# Fitting a minibinder to a methionine-rich helical surface

Methionine, alanine and glycine offer a binding partner little polar chemistry apart from their backbone. Such residues make up much of this site on a putative sterol carrier protein, with aspartates in the neighbouring loops. The problem for a 63-residue helical minibinder is to recognize a largely greasy surface in a definite orientation. The structures and binding effects described here, however plausible, are computed predictions rather than measurements.

Target sequence: MYEPFSEAWAKAYCEALNANEAYRQAAATWEGAIVLAVEADPALGLEEKRGIYLDLHHGQCRGARQASPEDFEQAPYVITADARTWKELTEGVMDPVSALMRGKLKLEKGDMAALAGYMMAALELTNTARQVPTLYPEGL

Starting binder: SNHGYTDEMVYKAAKRIVELALDNGDEEEAKELIEEYSEMAGYDLEPLYKVMDEAIKEYYARR

Backbone model:
Amino acid sequence: MYEPFSEAWAKAYCEALNANEAYRQAAATWEGAIVLAVEADPALGLEEKRGIYLDLHHGQCRGARQASPEDFEQAPYVITADARTWKELTEGVMDPVSALMRGKLKLEKGDMAALAGYMMAALELTNTARQVPTLYPEGL
Amino acid sequence: SNHGYTDEMVYKAAKRIVELALDNGDEEEAKELIEEYSEMAGYDLEPLYKVMDEAIKEYYARR
């Protein structure tokens, strides 16, 4: 089991993405690293915003790590949500298109018009995250 | 538009949006989401309405 949004979690997720043919096909033309971030929630023991940096390129994850402050500043895309939203997305209860439209997923940095054509890739990204064994905080 | 995706990718996304809304039993939401998607993508609404109508027909034909 991995702690969510940890270094080990990021690397496991990156490996799972590279094994997902549906993601590879849906994201075949995508260019741009993405930071995925969970908002701070002290009640859940998340004292600070935490992110992972995914070097996504043409349907491949070329590397992943826990995001540094520099990664938040320099990545072309930063997408943030609270912990419950991330859990619901990975469980398939919530779809990422609806989440973006309703403000549950926030595109804090990046070009929404460029992202909008890759919604099938977004679905496979969240489907793949479910495959990573994750230990969620109690109370979710 | 030239954001690295094709019309076919947009049409697939639109069909998926409609299917998800109908799985939740909300045809009005399907139309609202297509309109929001058109704005997000900067894509003309008329062809997306046609994709929506086709997706609705296909959805109920499978039931």

Each round makes substitutions in the binder and compares the variant with the running best, initially the starting design.

## The N-terminal loop and the two contact helices

Round 1 tries G4→N in the binder's opening loop, where the glycine backbone hydrogen-bonds to target T29 and Y118. Predicted binding is essentially unchanged, and the starting design stays. The asparagine only grazes target T29, E31 and Y118, suggesting that the original hydrogen bonds contribute little overall.

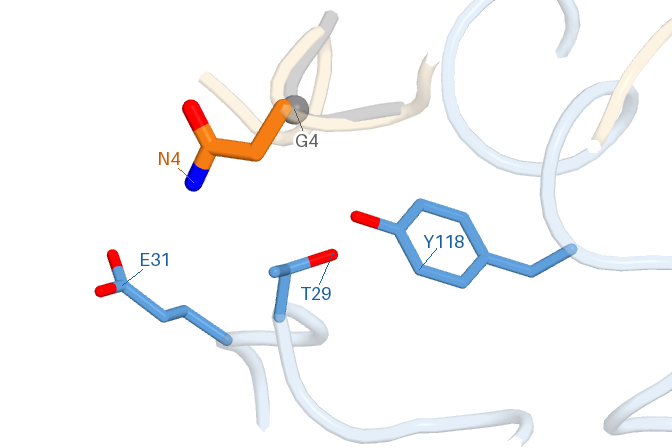
G4→N beside target T29, E31 and Y118, with the old side chain gray, the new one orange and target residues blue. Here and below, any dashes link polar atoms that lie close in one sampled model; the description keeps to bonds found in a majority of the models.

Round 2 combines R16→N + E36→P. R16, in the binder's first helix, lies against target M120 and L123, while E36, in the second, touches target M101. The pair is predicted to diminish binding sharply. No reliable bound arrangement emerges. Asparagine lacks arginine's reach and proline disrupts helices, so either could be responsible.

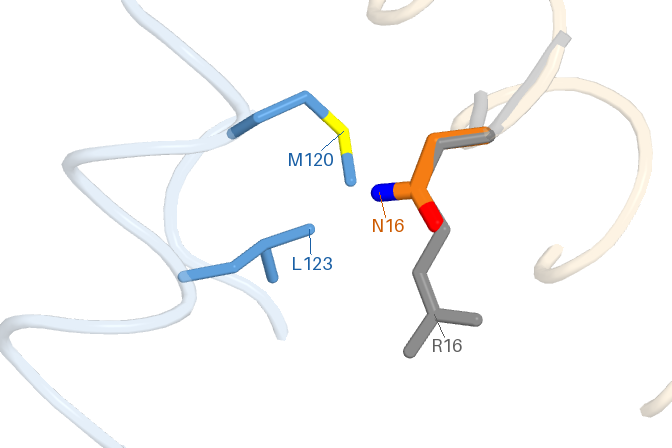
R16→N near target M120 and L123, with the variant laid onto the earlier design's pose.

In round 3, A13→L enlarges a first-helix residue that rests on target M119. The variant is expected to be a much weaker binder, and its position on the target is uncertain. The helix probably approaches too closely here to accommodate leucine.

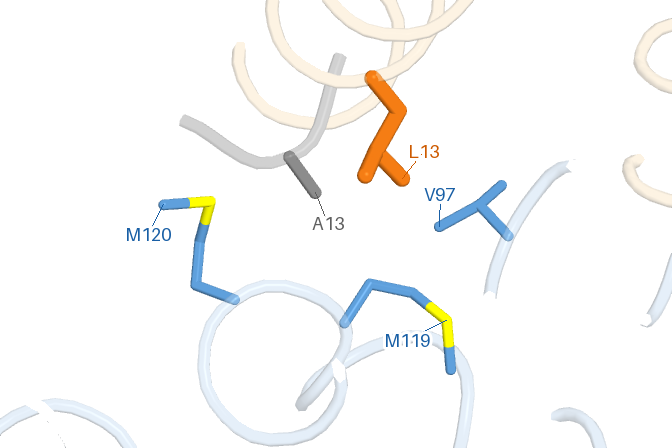
A13→L with target V97, M119 and M120.

Round 4 pairs R16→Y + Y37→M. The arginine covers target M120 and L123; Y37, in the second helix, contacts target M101 and A116 and hydrogen-bonds to the A116 backbone. Predicted binding is greatly reduced, with no dependable model of the complex. Methionine cannot reproduce the tyrosine's hydrogen bond, but this round cannot separate the two substitutions.

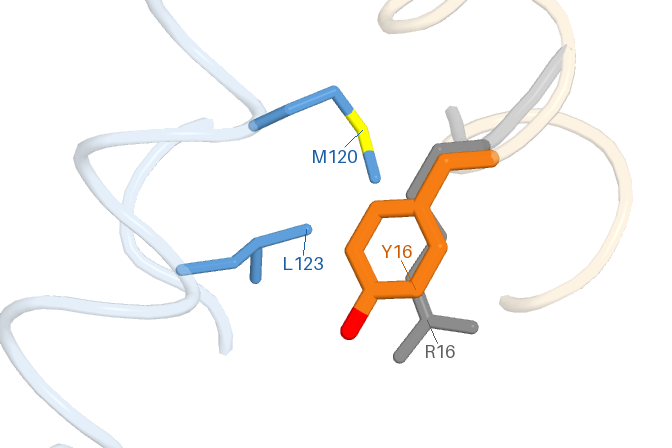
R16→Y near target M120 and L123, with the variant laid onto the earlier design's pose.

Round 5 makes Y37→F alone, keeping the ring that meets target M101 and A116 while removing the hydroxyl that bonds to the A116 backbone. This is predicted to diminish binding severely. The variant finds no convincing placement. The hydroxyl is likely an anchor: on a greasy surface, where many orientations bury similar area, a directional bond can select one.

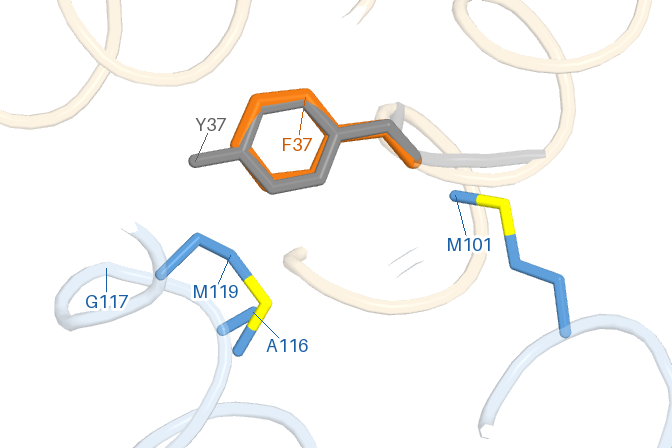
Y37→F among target M101, A116, G117 and M119, with the variant laid onto the earlier design's pose.

## Along the first helix

Round 6 uses I17→V to shorten a side chain that sits against target V97. Predicted binding is reduced. Valine only brushes target D95 and V97, and the interface shifts: binder L33 trades target M101 for S98, binder L20 leaves target D95, and the salt bridge from binder E29 to target R102 disappears. Although binder A13 gains target M120, isoleucine's extra carbon seems to seat the helices better.

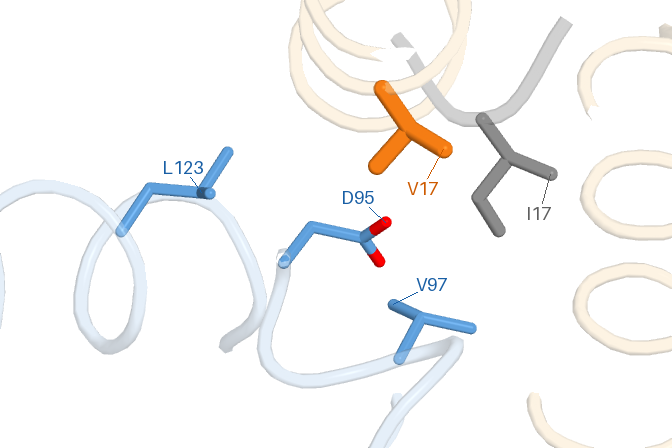
I17→V with target D95, V97 and L123.

Round 7 introduces Y11→F at a first-helix position with no sustained target contact. The substitution is predicted to boost binding, and this variant becomes the running best. Phenylalanine makes no lasting contact either, so direct contacts do not explain the gain; an effect on the binder's own packing is possible.

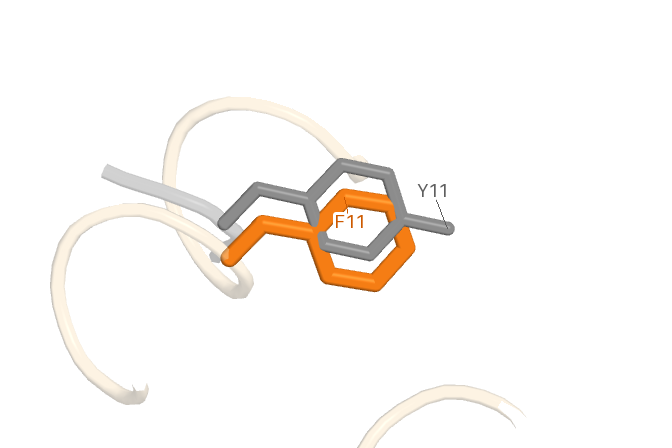
Y11→F, with no target residue close enough to be drawn.

In round 8, L20→D places an acid where leucine leans on target D95. A weaker binder is expected, and the substitution is dropped. The aspartate scarcely reaches D95, while binder R16 loses target M120 and binder Y37 loses target M119. Repulsion between the carboxylates is a likely cause, together with lost nonpolar surface.

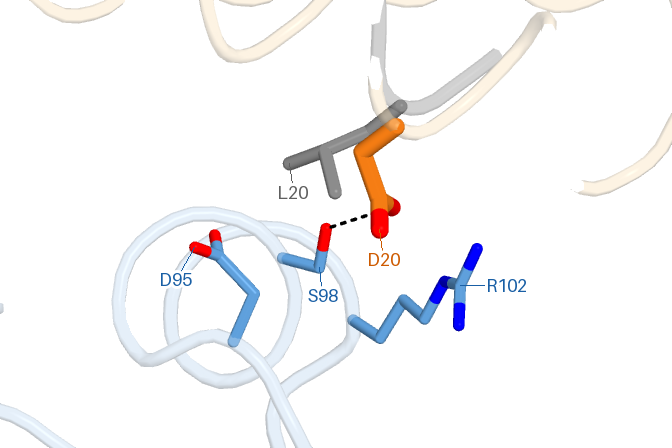
L20→D with target D95, S98 and R102.

Round 9 tests R16→Y by itself. In the running best, the arginine forms a salt bridge with target D95 and lies across M120 and L123. Predicted binding is improved, and Y16 joins F11 in the running best. The tyrosine hydrogen-bonds to D95 and nestles against target D95, V97, M120 and L123; binder L20 also gains V97. It appears to suit this boundary between charged and greasy surface, covering nonpolar groups with its ring while offering the acid a hydroxyl. The result points to Y37→M as the liability in round 4, although that variant also lacked F11.

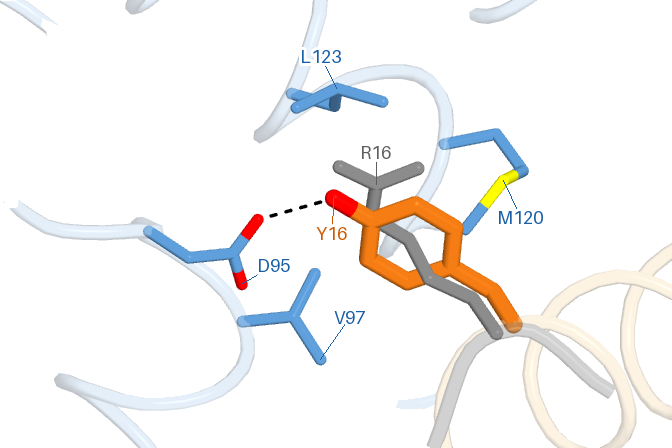
R16→Y with target D95, V97, M120 and L123.

Round 10 brings M9→H + Y16→F. M9, early in the first helix, touches target Y118, and Y16 provides the ring contacts and D95 hydrogen bond just described. The combination is expected to be a far weaker binder. No trustworthy complex is obtained. Phenylalanine cannot make the hydrogen bond, and histidine is more polar and less adaptable than methionine, but their shares of the loss are unknown.

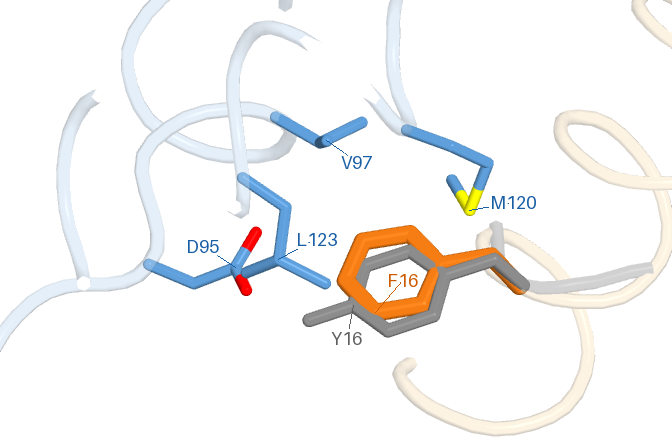
Y16→F near target D95, V97, M120 and L123, with the variant laid onto the earlier design's pose.

## The second helix beside target A113 and A116

Round 11 applies A41→L to a second-helix alanine that only skims target A113 and A116. Predicted binding holds about level, so the running best is kept. Leucine settles against A116, as does binder M40, while binder H3 and Y5 gain hydrogen bonds to target D111 and Y118, respectively. This edge evidently has room for bulk, but added contacts need not bring a net benefit.

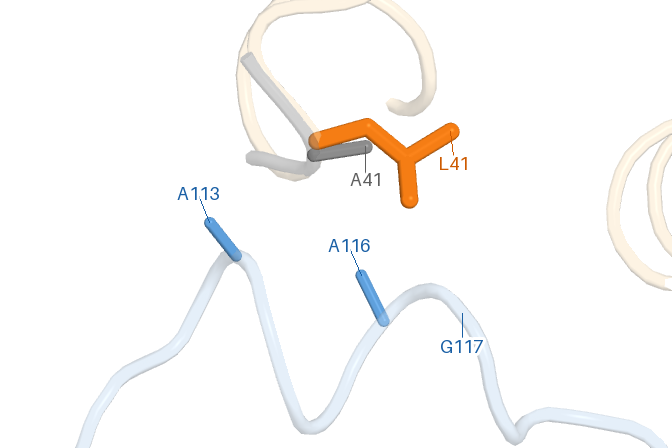
A41→L with target A113, A116 and G117.

Round 12 combines A41→S + P47→A, changing that same alanine near target A113 and A116 and a third-helix proline with no persistent target contact. Together they are predicted to boost binding, and both enter the running best. Serine remains in marginal contact, and A47 stays off the interface. Elsewhere, binder H3 hydrogen-bonds to target D111 and binder A13 reaches target M120, while binder H3 and Y5 release target A113. Replacing proline may steady the third helix, but neither substitution can be credited alone.

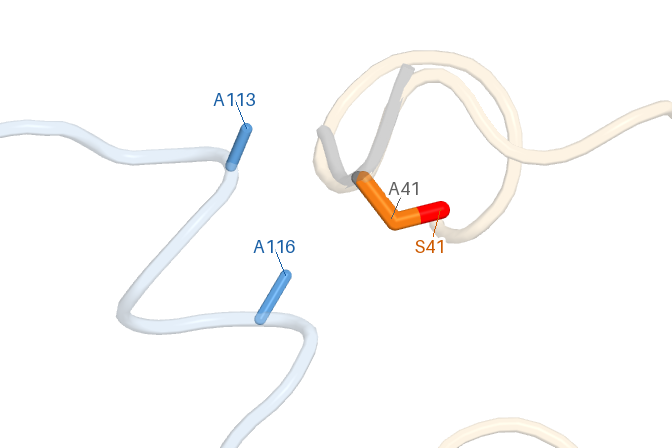
A41→S with target A113 and A116.

## The nonpolar face and its border at target D95

In round 13, Y16→M replaces the tyrosine that bonds to target D95 and covers V97, M120 and L123. Predicted binding is reduced by a wide margin. Methionine touches target M119, M120 and L123 but gives up D95 and V97. Among other shifts, binder Y37 moves from target M119 to M101, and binder H3 loses target D111. Nonpolar contact alone seems insufficient at position 16: arginine and tyrosine can both engage D95, whereas methionine and round 10's phenylalanine lack a side-chain donor.

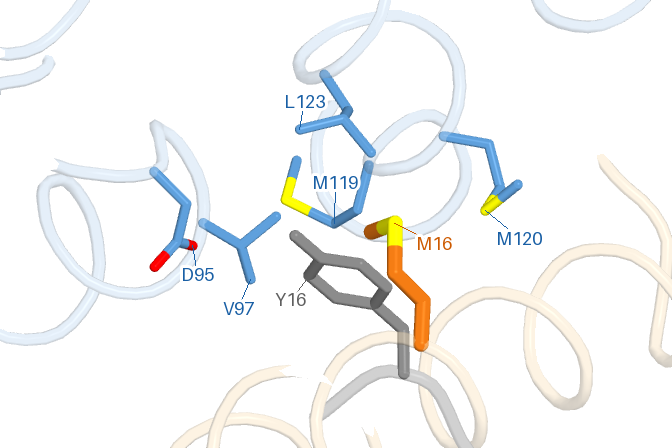
Y16→M with target D95, V97, M119, M120 and L123.

Round 14 trims the methionine lying against target Y118 with M9→A. The change is predicted to diminish binding. Alanine makes only glancing contact with target G117; binder N2 picks up target E31, but the H3 bond to target D111 is lost. Methionine's length is probably needed to reach the aromatic ring.

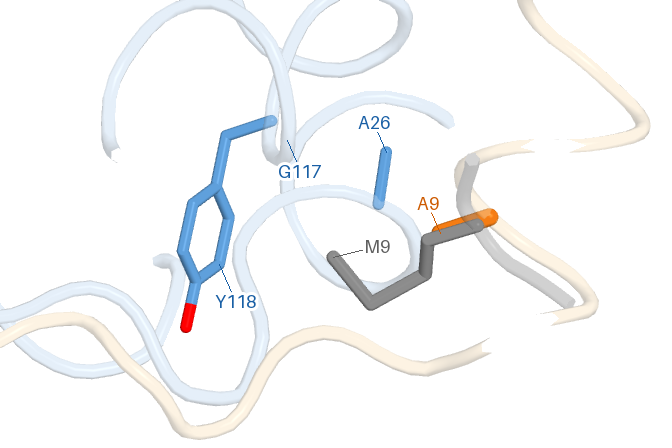
M9→A with target A26, G117 and Y118.

Round 15 repeats I17→V in the current running best, where isoleucine spans target V97 and M101. The variant is again expected to be a weaker binder. Valine retains M101 but loses V97, and binder A13 leaves target M120, although the opening loop regains target A113. The same result in two backgrounds suggests that reaching V97 matters.

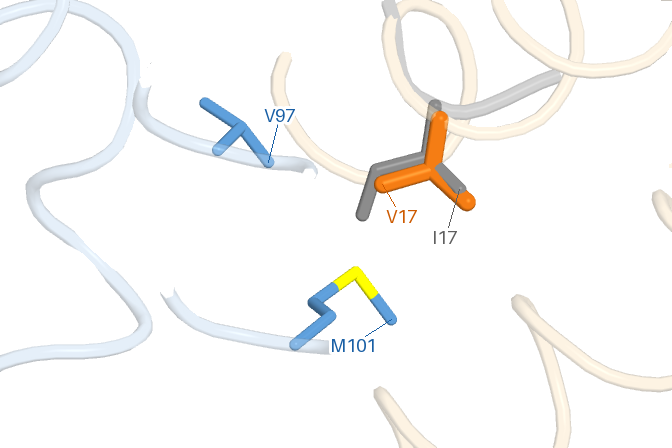
I17→V with target V97 and M101.

Round 16 makes V10→L + L33→V. V10, in the first helix, lightly touches target G117, while L33, in the second, rests against target M101. Predicted binding is greatly reduced. L10 has no stable contact, and V33 merely skirts target D95, V97 and R102. The binder appears to slide: its L20 and N24 meet target G92 and its I17 meets D95, while its Y16 loses D95 and its H3 loses D111. Crowding at position 10 or shortened reach at 33 could each drive the shift.

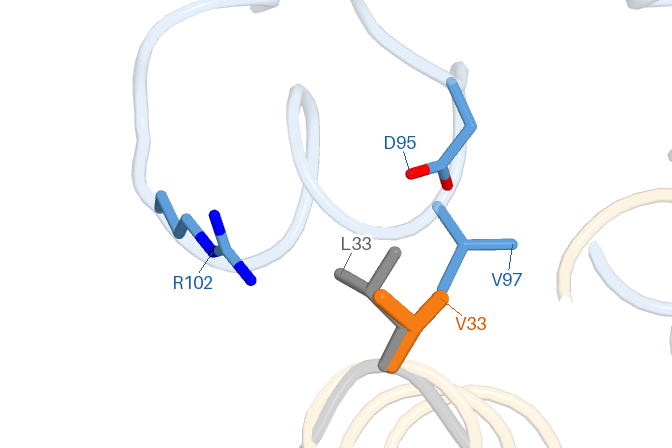
L33→V near target D95, V97 and R102, with the old binder laid onto the new pose.

## What this surface asks of a binder

The best design overall comes from round 12 and carries Y11→F + R16→Y + A41→S + P47→A. It is expected to be a much stronger binder than the starting design, and its interface is modelled with confidence.

Final binder: SNHGYTDEMVFKAAKYIVELALDNGDEEEAKELIEEYSEMSGYDLEALYKVMDEAIKEYYARR

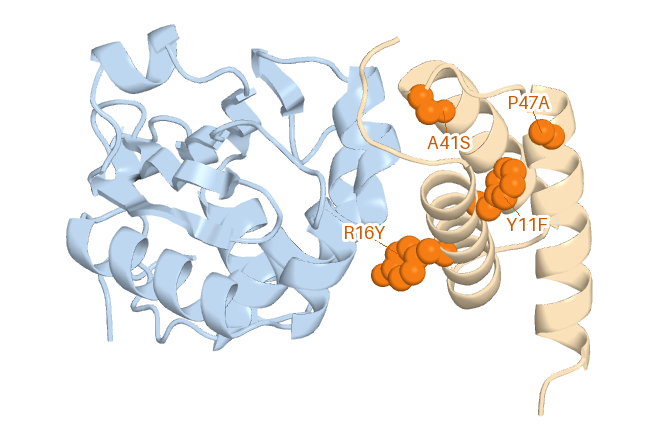
The final complex, with the target pale blue, the binder pale orange and side chains that differ from the start shown as orange spheres.

The predictions favor a fitted nonpolar face anchored by tyrosines. Binder Y37 supplies a hydroxyl to the backbone of target A116, and binder Y16 supplies one to target D95 while its ring covers V97, M120 and L123. Around them, the binder does best with small A13 against target M119 and M120, full-length I17 across V97 and M101, long M9 against Y118, and uncharged L20 beside D95. Binder L33, E36 and M40 also enclose target M101, though none is tested alone. Binder positions 4 and 41 look more tolerant, and F11 and the S41/A47 pair are favored despite little or no direct contact.

The predictions argue against replacing either anchoring tyrosine with a purely nonpolar residue, adding bulk at position 13, shortening positions 9 or 17, and placing an acid next to target D95.